# Reading an interface: minibinder variants against a pyridoxamine 5'-phosphate oxidase family protein

Our target is a pyridoxamine 5'-phosphate oxidase family protein from Chloroflexota.

Target sequence: MQTVGRIAVRDADGVYIVPLHYAFAEGAIFGHAAPGKKLRLMRLWPHVALQVDTIVSPTEWKSVLVQGAFRELTGEEEQVHARQVLVRAFEGNPLLVTAGHGHRTTLAEAIVFRIDPAEITGCAEGG

Starting minibinder: SAEADLKDAKLLLRIVKAIARSKKSPAEKKDNIKLLANFFLAHFESPRLAGAMAELRKVLNSGISAADYVKKTLKVVRKIIKILEKQVAEENQ

Predicted structure:
């Protein structure tokens, strides 16, 4: 399963789209992010979309779009659970992809959250 | 940095305590601690931690009781925190 997708969030002047490391588990999407623009926007406008794809060629691909609601996980048990879900999905991979464009972000600085899907749609083209 | 490692070590300490207090079975507690602690071990950068990290890996791979697993994991994580606190203090002098 892919662990990096593109999250689209509302920006007052338009739409902001950036990469997101995620894990799908228990009917929800779990993610993490360093403090920054994506997180600030999701806190303001929690209705978001996550797009994930597999592209082999221009005529062979699959895409899934998940539309749902962002919820920041602030309780101790929820945070521990979300980290467990993410670590299992990322096994062996660093959690730094969404932390910014520079140096290692601490695991302690990462904010964990979930997206509760409202609608899941798919599209594909066969080669 | 030592400061980044220290923040992560303190988070790991809180995570292990939270797992210990959970209503999970003893086997689940050991599995969850092992999963998360190994992940943190892959992210610590300070070379001063090499001995303590090896010690923690040994605990995480042991077949001891869940109660001893939690106790020994906490002991080593606290040792990691102390090493890092000393390093941070030295770097701020």
């Amino acid at each position: 399963m892919q662990t990096v997708g593109r999250i689209a969030v509302r920006d007052a002047d338009g739409v902001y789209i950036v990469p997101l490391h995620y894990a799908f588990a228990e009917g929800a999407i779990f993610g993490h992010a360093a403090p920054g623009k994506k997180l600030r926007l999701m806190r303001l406008w929690p209705h978001v979309a996550l797009q994930v794809d597999t592209i082999v060629s221009p005529t062979e691909w699959k895409s899934v779009l998940v539309q749902g609601a962002f919820r920041e996980l602030t309780g101790e048990e929820e945070q521990v659970h979300a980290r467990q879900v993410l670590v299992r999905a990322f096994e062996g991979n660093p959690l730094l992809v969404t932390a910014g464009h520079g140096h290692r972000t601490t695991l302690a600085e990462a904010i964990v959250f979930r997206i509760d899907p409202a609608e899941i749609t798919g599209c594909a083209e066969g080669g | 940095s030592a400061e980044a490692d220290l923040k992560d070590a303190k988070l790991l300490l809180r995570i292990v305590k939270a797992i210990a207090r959970s209503k999970k079975s003893p086997a689940e507690k050991k599995d969850n601690i092992k999963l998360l602690a190994n992940f943190f071990l892959a992210h610590f950068e300070s070379p001063r931690l090499a001995g303590a990290m090896a010690e923690l890996r040994k605990v995480l791979n042991s077949g001891i009781s869940a109660a001893d697993y939690v106790k020994k994991t906490l002991k080593v994580v606290r040792k990691i925190i102390k090493i890092l606190e000393k390093q941070v203090a030295e770097e701020n002098q």

Every structure and effect we discuss is predicted by a model rather than measured, so real binding may differ.

## Design 1: D8E/L11Y

On this prediction, D8E/L11Y would make binding far weaker than in the reference, our best design so far, which for now is the starting sequence.

Both positions lie on the binder's first helix. D8 rests against target T106 and L107 and hydrogen-bonds to the backbone of L107 and A108, while binder L11 leans on those last two residues. With the mutations, the model cannot place the binder reliably. A longer acid may misalign the hydrogen bonds, or tyrosine may crowd the site, but we cannot tell which.

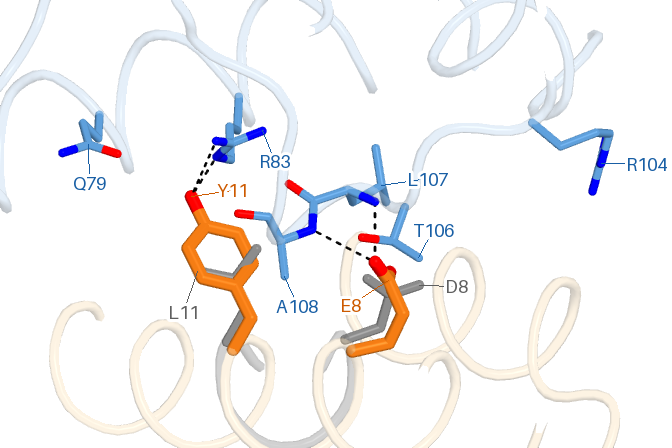
D8E/L11Y near target R83, T106, L107 and A108, with old side chains in gray, new ones in orange and target residues in blue. Dashes in these pictures mark polar contacts in a single prediction; the discussion ignores those that don't recur across predictions.

## Design 2: D8N/N32D

We annotate D8N/N32D as strongly affinity-reducing in the prediction.

Asparagine keeps the size of binder D8 but removes its charge. On the second helix, N32, which touches target Q84, makes the opposite swap and becomes an acid. No dependable pose emerges, so we have no new contacts to read and cannot blame either mutation alone. The reference stands.

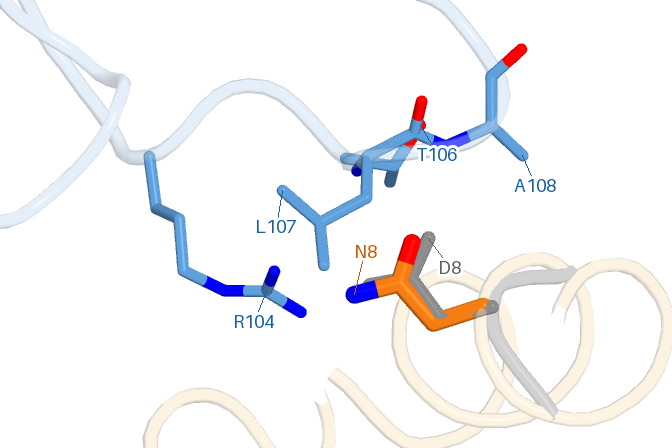
D8N, overlaid on the earlier design's pose, beside target R104, T106, L107 and A108.

## Design 3: R21K/L36V

The model flags R21K/L36V as a possible large loss of affinity.

In the reference, binder R21 on the first helix forms a salt bridge with target E76, and L36 on the second nestles against a target helix at R83, Q84 and V87. The variant's placement is uncertain. Both mutations keep their chemical class while shortening the side chain, so lost reach is a plausible cause. We keep neither.

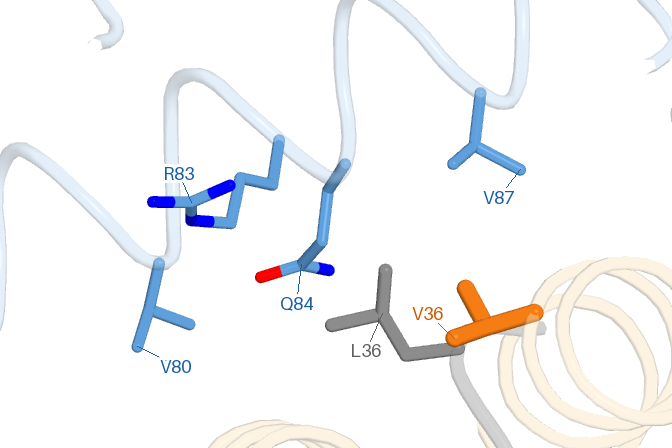
L36V among target V80, R83, Q84 and V87.

## Design 4: R21M/L35Q

Scoring R21M/L35Q suggests far poorer predicted binding to the target.

Methionine cannot form the salt bridge to target E76, and glutamine puts a polar amide where binder L35, on the second helix, covers target V87 and R88. Either could be costly, though the model settles on no arrangement that would let us check. We stay with the starting sequence.

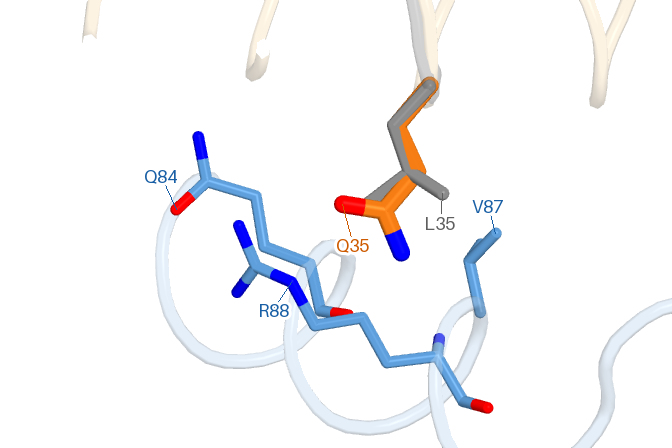
L35Q, overlaid on the earlier design's pose, with target Q84, V87 and R88.

## Design 5: L36M

For L36M, the model expects binding to rise sharply.

Notice that methionine meets the same target residues as leucine: R83, Q84 and V87. The new contacts appear elsewhere, as binder L11 reaches target R83 and binder H43 gains a backbone hydrogen bond with target R104. A longer, flexible, unbranched side chain may fit this helical surface better and let the whole binder settle. We carry L36M forward as the reference.

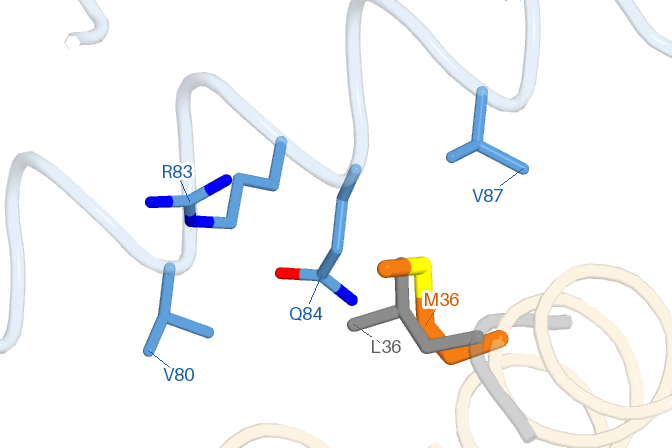
L36M with target V80, R83, Q84 and V87.

## Design 6: L11M

On this prediction, L11M would make binding weaker.

Here is the same swap on the first helix. Leucine touches target R83, L107 and A108; methionine keeps R83 and A108 but lets go of L107. A new contact between binder L35 and target E91 does not make up the difference. Leucine's forked tip probably fills this spot better, and we retain it.

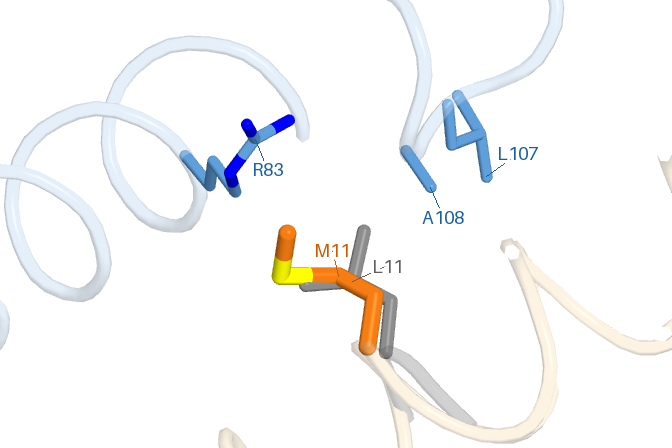
L11M beside target R83, L107 and A108.

## Design 7: M36Y

Our computed annotation for M36Y is severely affinity-reducing.

Where methionine lies along target R83, Q84 and V87, tyrosine leaves us without a trustworthy complex. Its broad, rigid ring may not fit between the helices, which suggests that shape matters here more than added bulk. M36 stays in the reference.

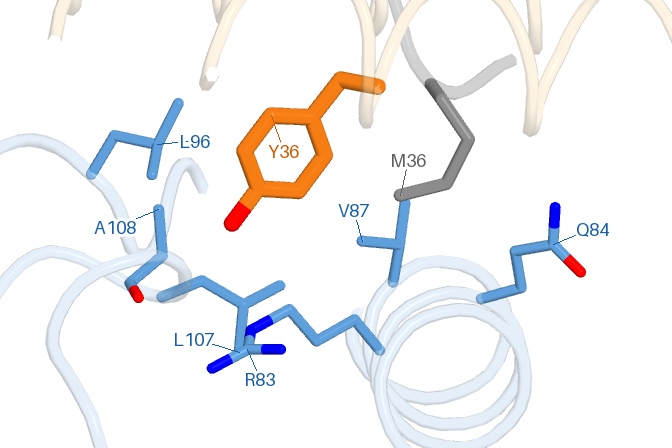
M36Y with target R83, Q84, V87, L96, L107 and A108.

## Design 8: I80F

The model flags I80F as possibly making no difference to affinity.

This position is on the binder's fourth helix, and neither isoleucine nor phenylalanine keeps any lasting contact with the target, which probably explains the result. Elsewhere, binder D8 slips off target T106 and binder H43 loses its hydrogen bond with target R104, at no evident cost. We leave the reference as it is.

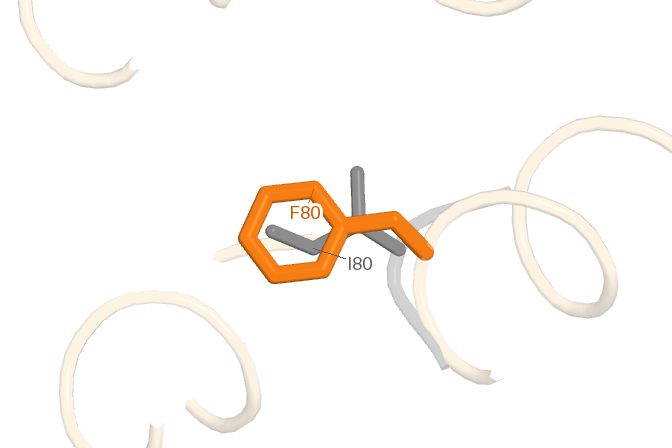
I80F, with no target residue near enough to draw.

## Design 9: D8S/F39V

Scoring D8S/F39V points to much poorer modelled binding.

In the reference, D8 has its hydrogen bonds to the target backbone plus a salt bridge with target R104. Serine loses these and only grazes T106, L107 and A108. On the second helix, F39 covers target V87, L96 and L107, whereas valine meets V87 and V97.

The salt bridges from binder K7 to target E109 and from binder E45 to target R104 also go, as does the hydrogen bond from binder H43. Both replacements may be too short for their jobs, but we cannot divide the blame. Neither is kept.

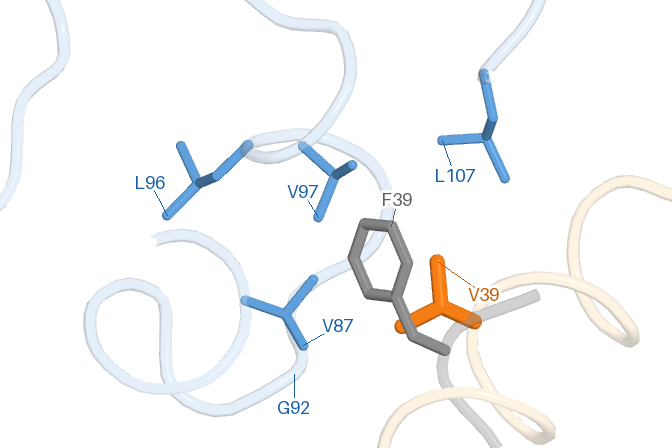
F39V near target V87, L96, V97 and L107.

## Design 10: L35Y

For L35Y, the model expects binding to fall.

Leucine touches both target V87 and R88, and tyrosine holds on to R88 alone. The design does gain packing between binder I19 and target Q84, and a salt bridge from binder D31 to target R88. We might infer that the hydrophobic contact with V87 is worth more than those additions. The reference keeps L35.

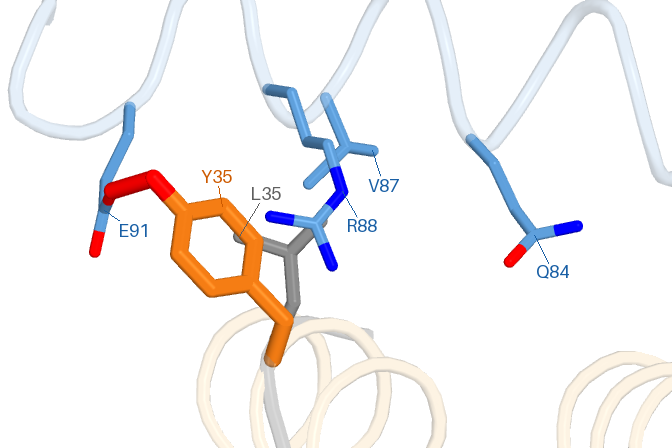
L35Y beside target Q84, V87, R88 and E91.

## Design 11: I19L/F39H

On this prediction, I19L/F39H would make binding stronger.

On the first helix, I19 hardly reaches target Q84, while leucine settles against target V80. At binder position 39, histidine keeps a flat ring against target V87 and L107 and trades L96 for V97. Either adjustment could supply the benefit.

There are costs too: binder L11 leaves target L107, and binder H43 and E45 lose their bonds with target R104, so those links appear dispensable here. Both mutations join L36M in the reference.

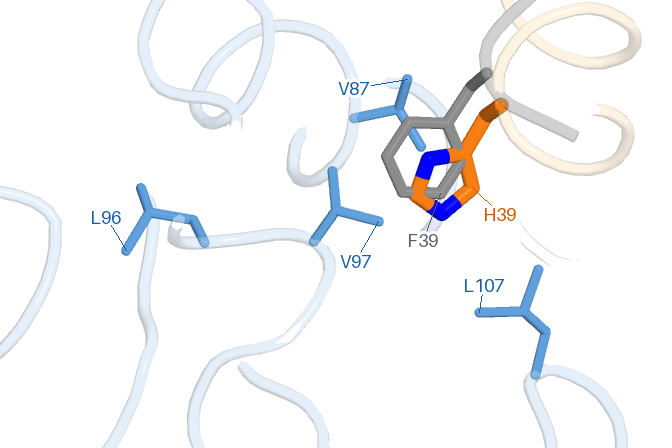
F39H among target V87, L96, V97 and L107.

## Design 12: K7A/D8N

We annotate K7A/D8N as roughly affinity-neutral in the model.

Alanine gives up the salt bridge between K7 and target E109 and only brushes target A108. Asparagine still touches target L107 and hydrogen-bonds to the A108 backbone, though it loses the T106 contact and the bond to L107. Binder H39 also parts from target V97.

Recall that D8N was part of design 2. Evidently the charge at position 8 is not essential in the present setting, so that earlier result may reflect N32D or the different background. The reference is unchanged.

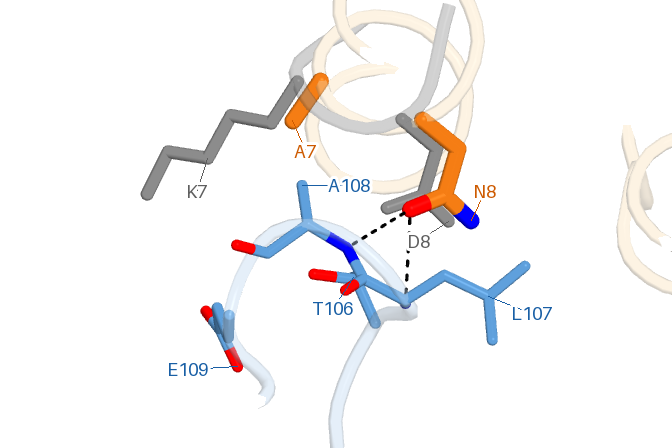
K7A/D8N with target T106, L107, A108 and E109.

## Design 13: L19K/H43N

The flag on L19K/H43N is that predicted affinity may be essentially unchanged.

Lysine preserves the contact of L19 with target V80, presumably through its hydrocarbon stem, and adds a hydrogen bond to target Q84. On the second helix, H43 touches target V97 and L107, and asparagine retains only L107. Meanwhile binder D31 pairs with target R88, and binder N32 meets target Q84. Gains and losses may cancel, and we carry neither mutation forward.

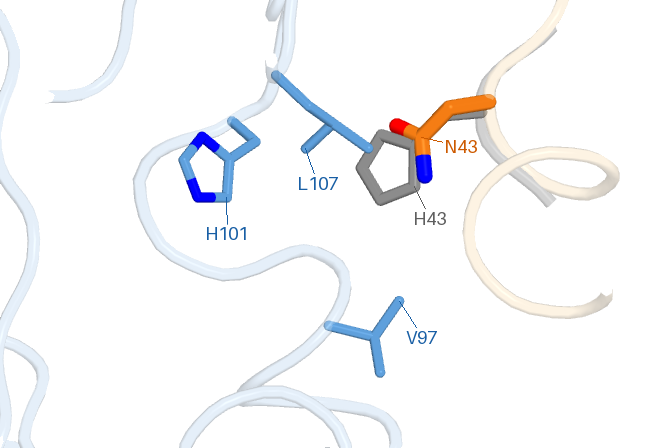
H43N near target V97, H101 and L107.

## Design 14: L11V

Scoring L11V suggests poorer predicted binding.

In this reference, leucine spans target R83 and A108, while the shorter valine reaches only A108. Put that beside design 6: a smaller side chain and a more flexible one both fall behind, so this site seems to select for leucine's shape as well as its hydrophobicity. We keep L11.

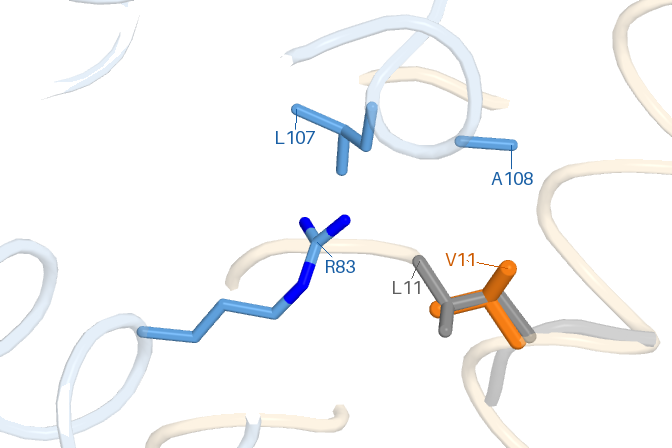
L11V with target R83, L107 and A108.

## Design 15: A4G/A18V

For A4G/A18V, the model expects binding to rise.

Both mutations are on the first helix. Glycine all but gives up the contact of A4 with target T106. A18 only skims target E76 and V80 in the reference, whereas valine sits against E76, E77 and V80. Filling that gap is the likelier source of the gain, although no design separates the pair. The salt bridge between binder K7 and target E109 disappears, again suggesting that it matters little. This becomes our reference.

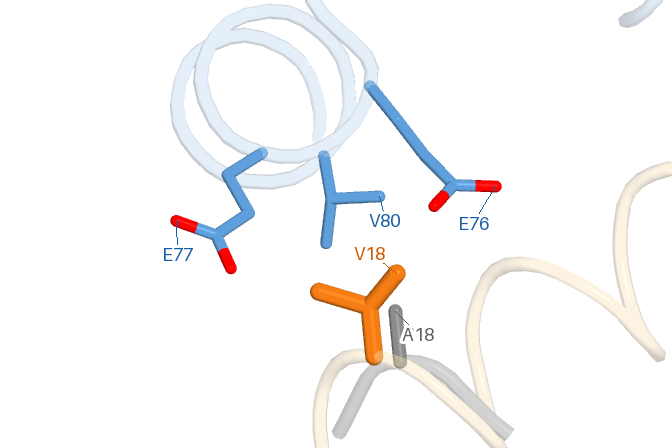
A18V beside target E76, E77 and V80.

## Design 16: D8S/N32H

On this prediction, D8S/N32H would make binding far weaker.

Serine loses the hydrogen bonds to the backbone of target L107 and A108, scarcely meets those residues and leaves T106 altogether. Binder N32 hydrogen-bonds to target R88 in the reference; histidine turns instead to target Q84, touching it and hydrogen-bonding to it. The parallel with design 9 suggests that serine is too short, but both times it comes with another mutation. The reference holds.

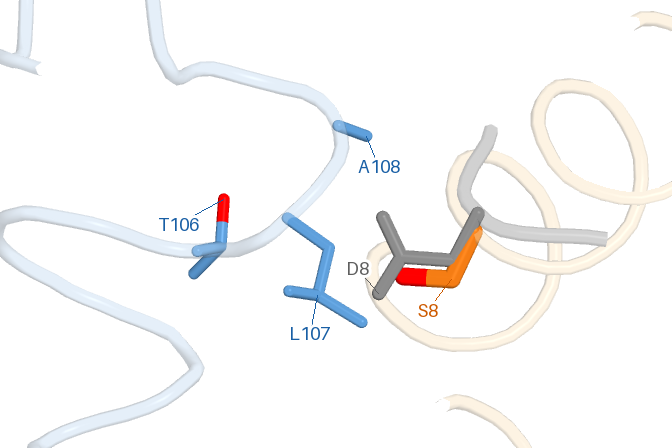
D8S near target T106, L107 and A108.

## What this target wants from a binder

Our best variant overall is design 15, which carries A4G/A18V/I19L/L36M/F39H. The model is confident of its interface and predicts far better binding than for the starting minibinder.

Final sequence: SAEGDLKDAKLLLRIVKVLARSKKSPAEKKDNIKLMANHFLAHFESPRLAGAMAELRKVLNSGISAADYVKKTLKVVRKIIKILEKQVAEENQ

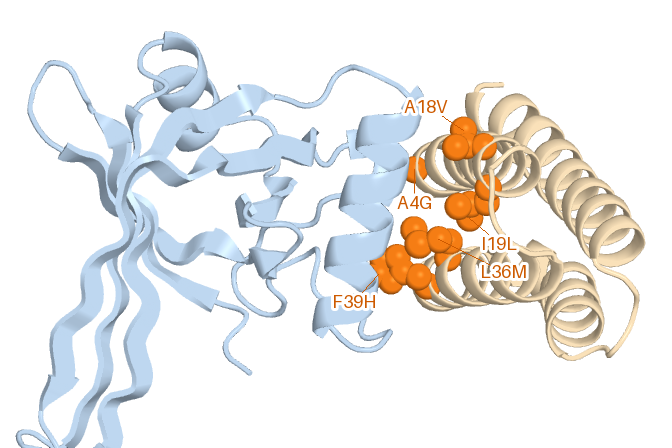
The whole final complex, with the target in pale blue, the binder in pale orange and side chains that differ from the start as orange spheres.

So what do we take away? The predictions favor two binder helices laid against the target's helical stretch from E76 to R88 and its patch from T106 to A108. Our clearest evidence comes from single mutations: flexible methionine at binder position 36 against target R83, Q84 and V87, leucine at 35 over target V87 and R88, and leucine at 11 beside target A108.

The paired mutations support more tentative preferences. At binder position 8, the predictions favor a side chain that can hydrogen-bond to the target backbone, with aspartate the safest choice and asparagine tolerated in one setting. They also favor valine at 18 and leucine at 19 around target V80, and a ring such as histidine at 39 across target V87 and L107. Binder R21 ends up paired with target E76 and E77, though its contribution is never isolated, while the salt bridge from binder K7 looks optional.

As for what to avoid, the predictions go against tyrosine at binder positions 35 and 36, methionine or valine at 11, and probably serine at 8. What they appear to reward is a side chain whose length and shape suit its own patch of the target.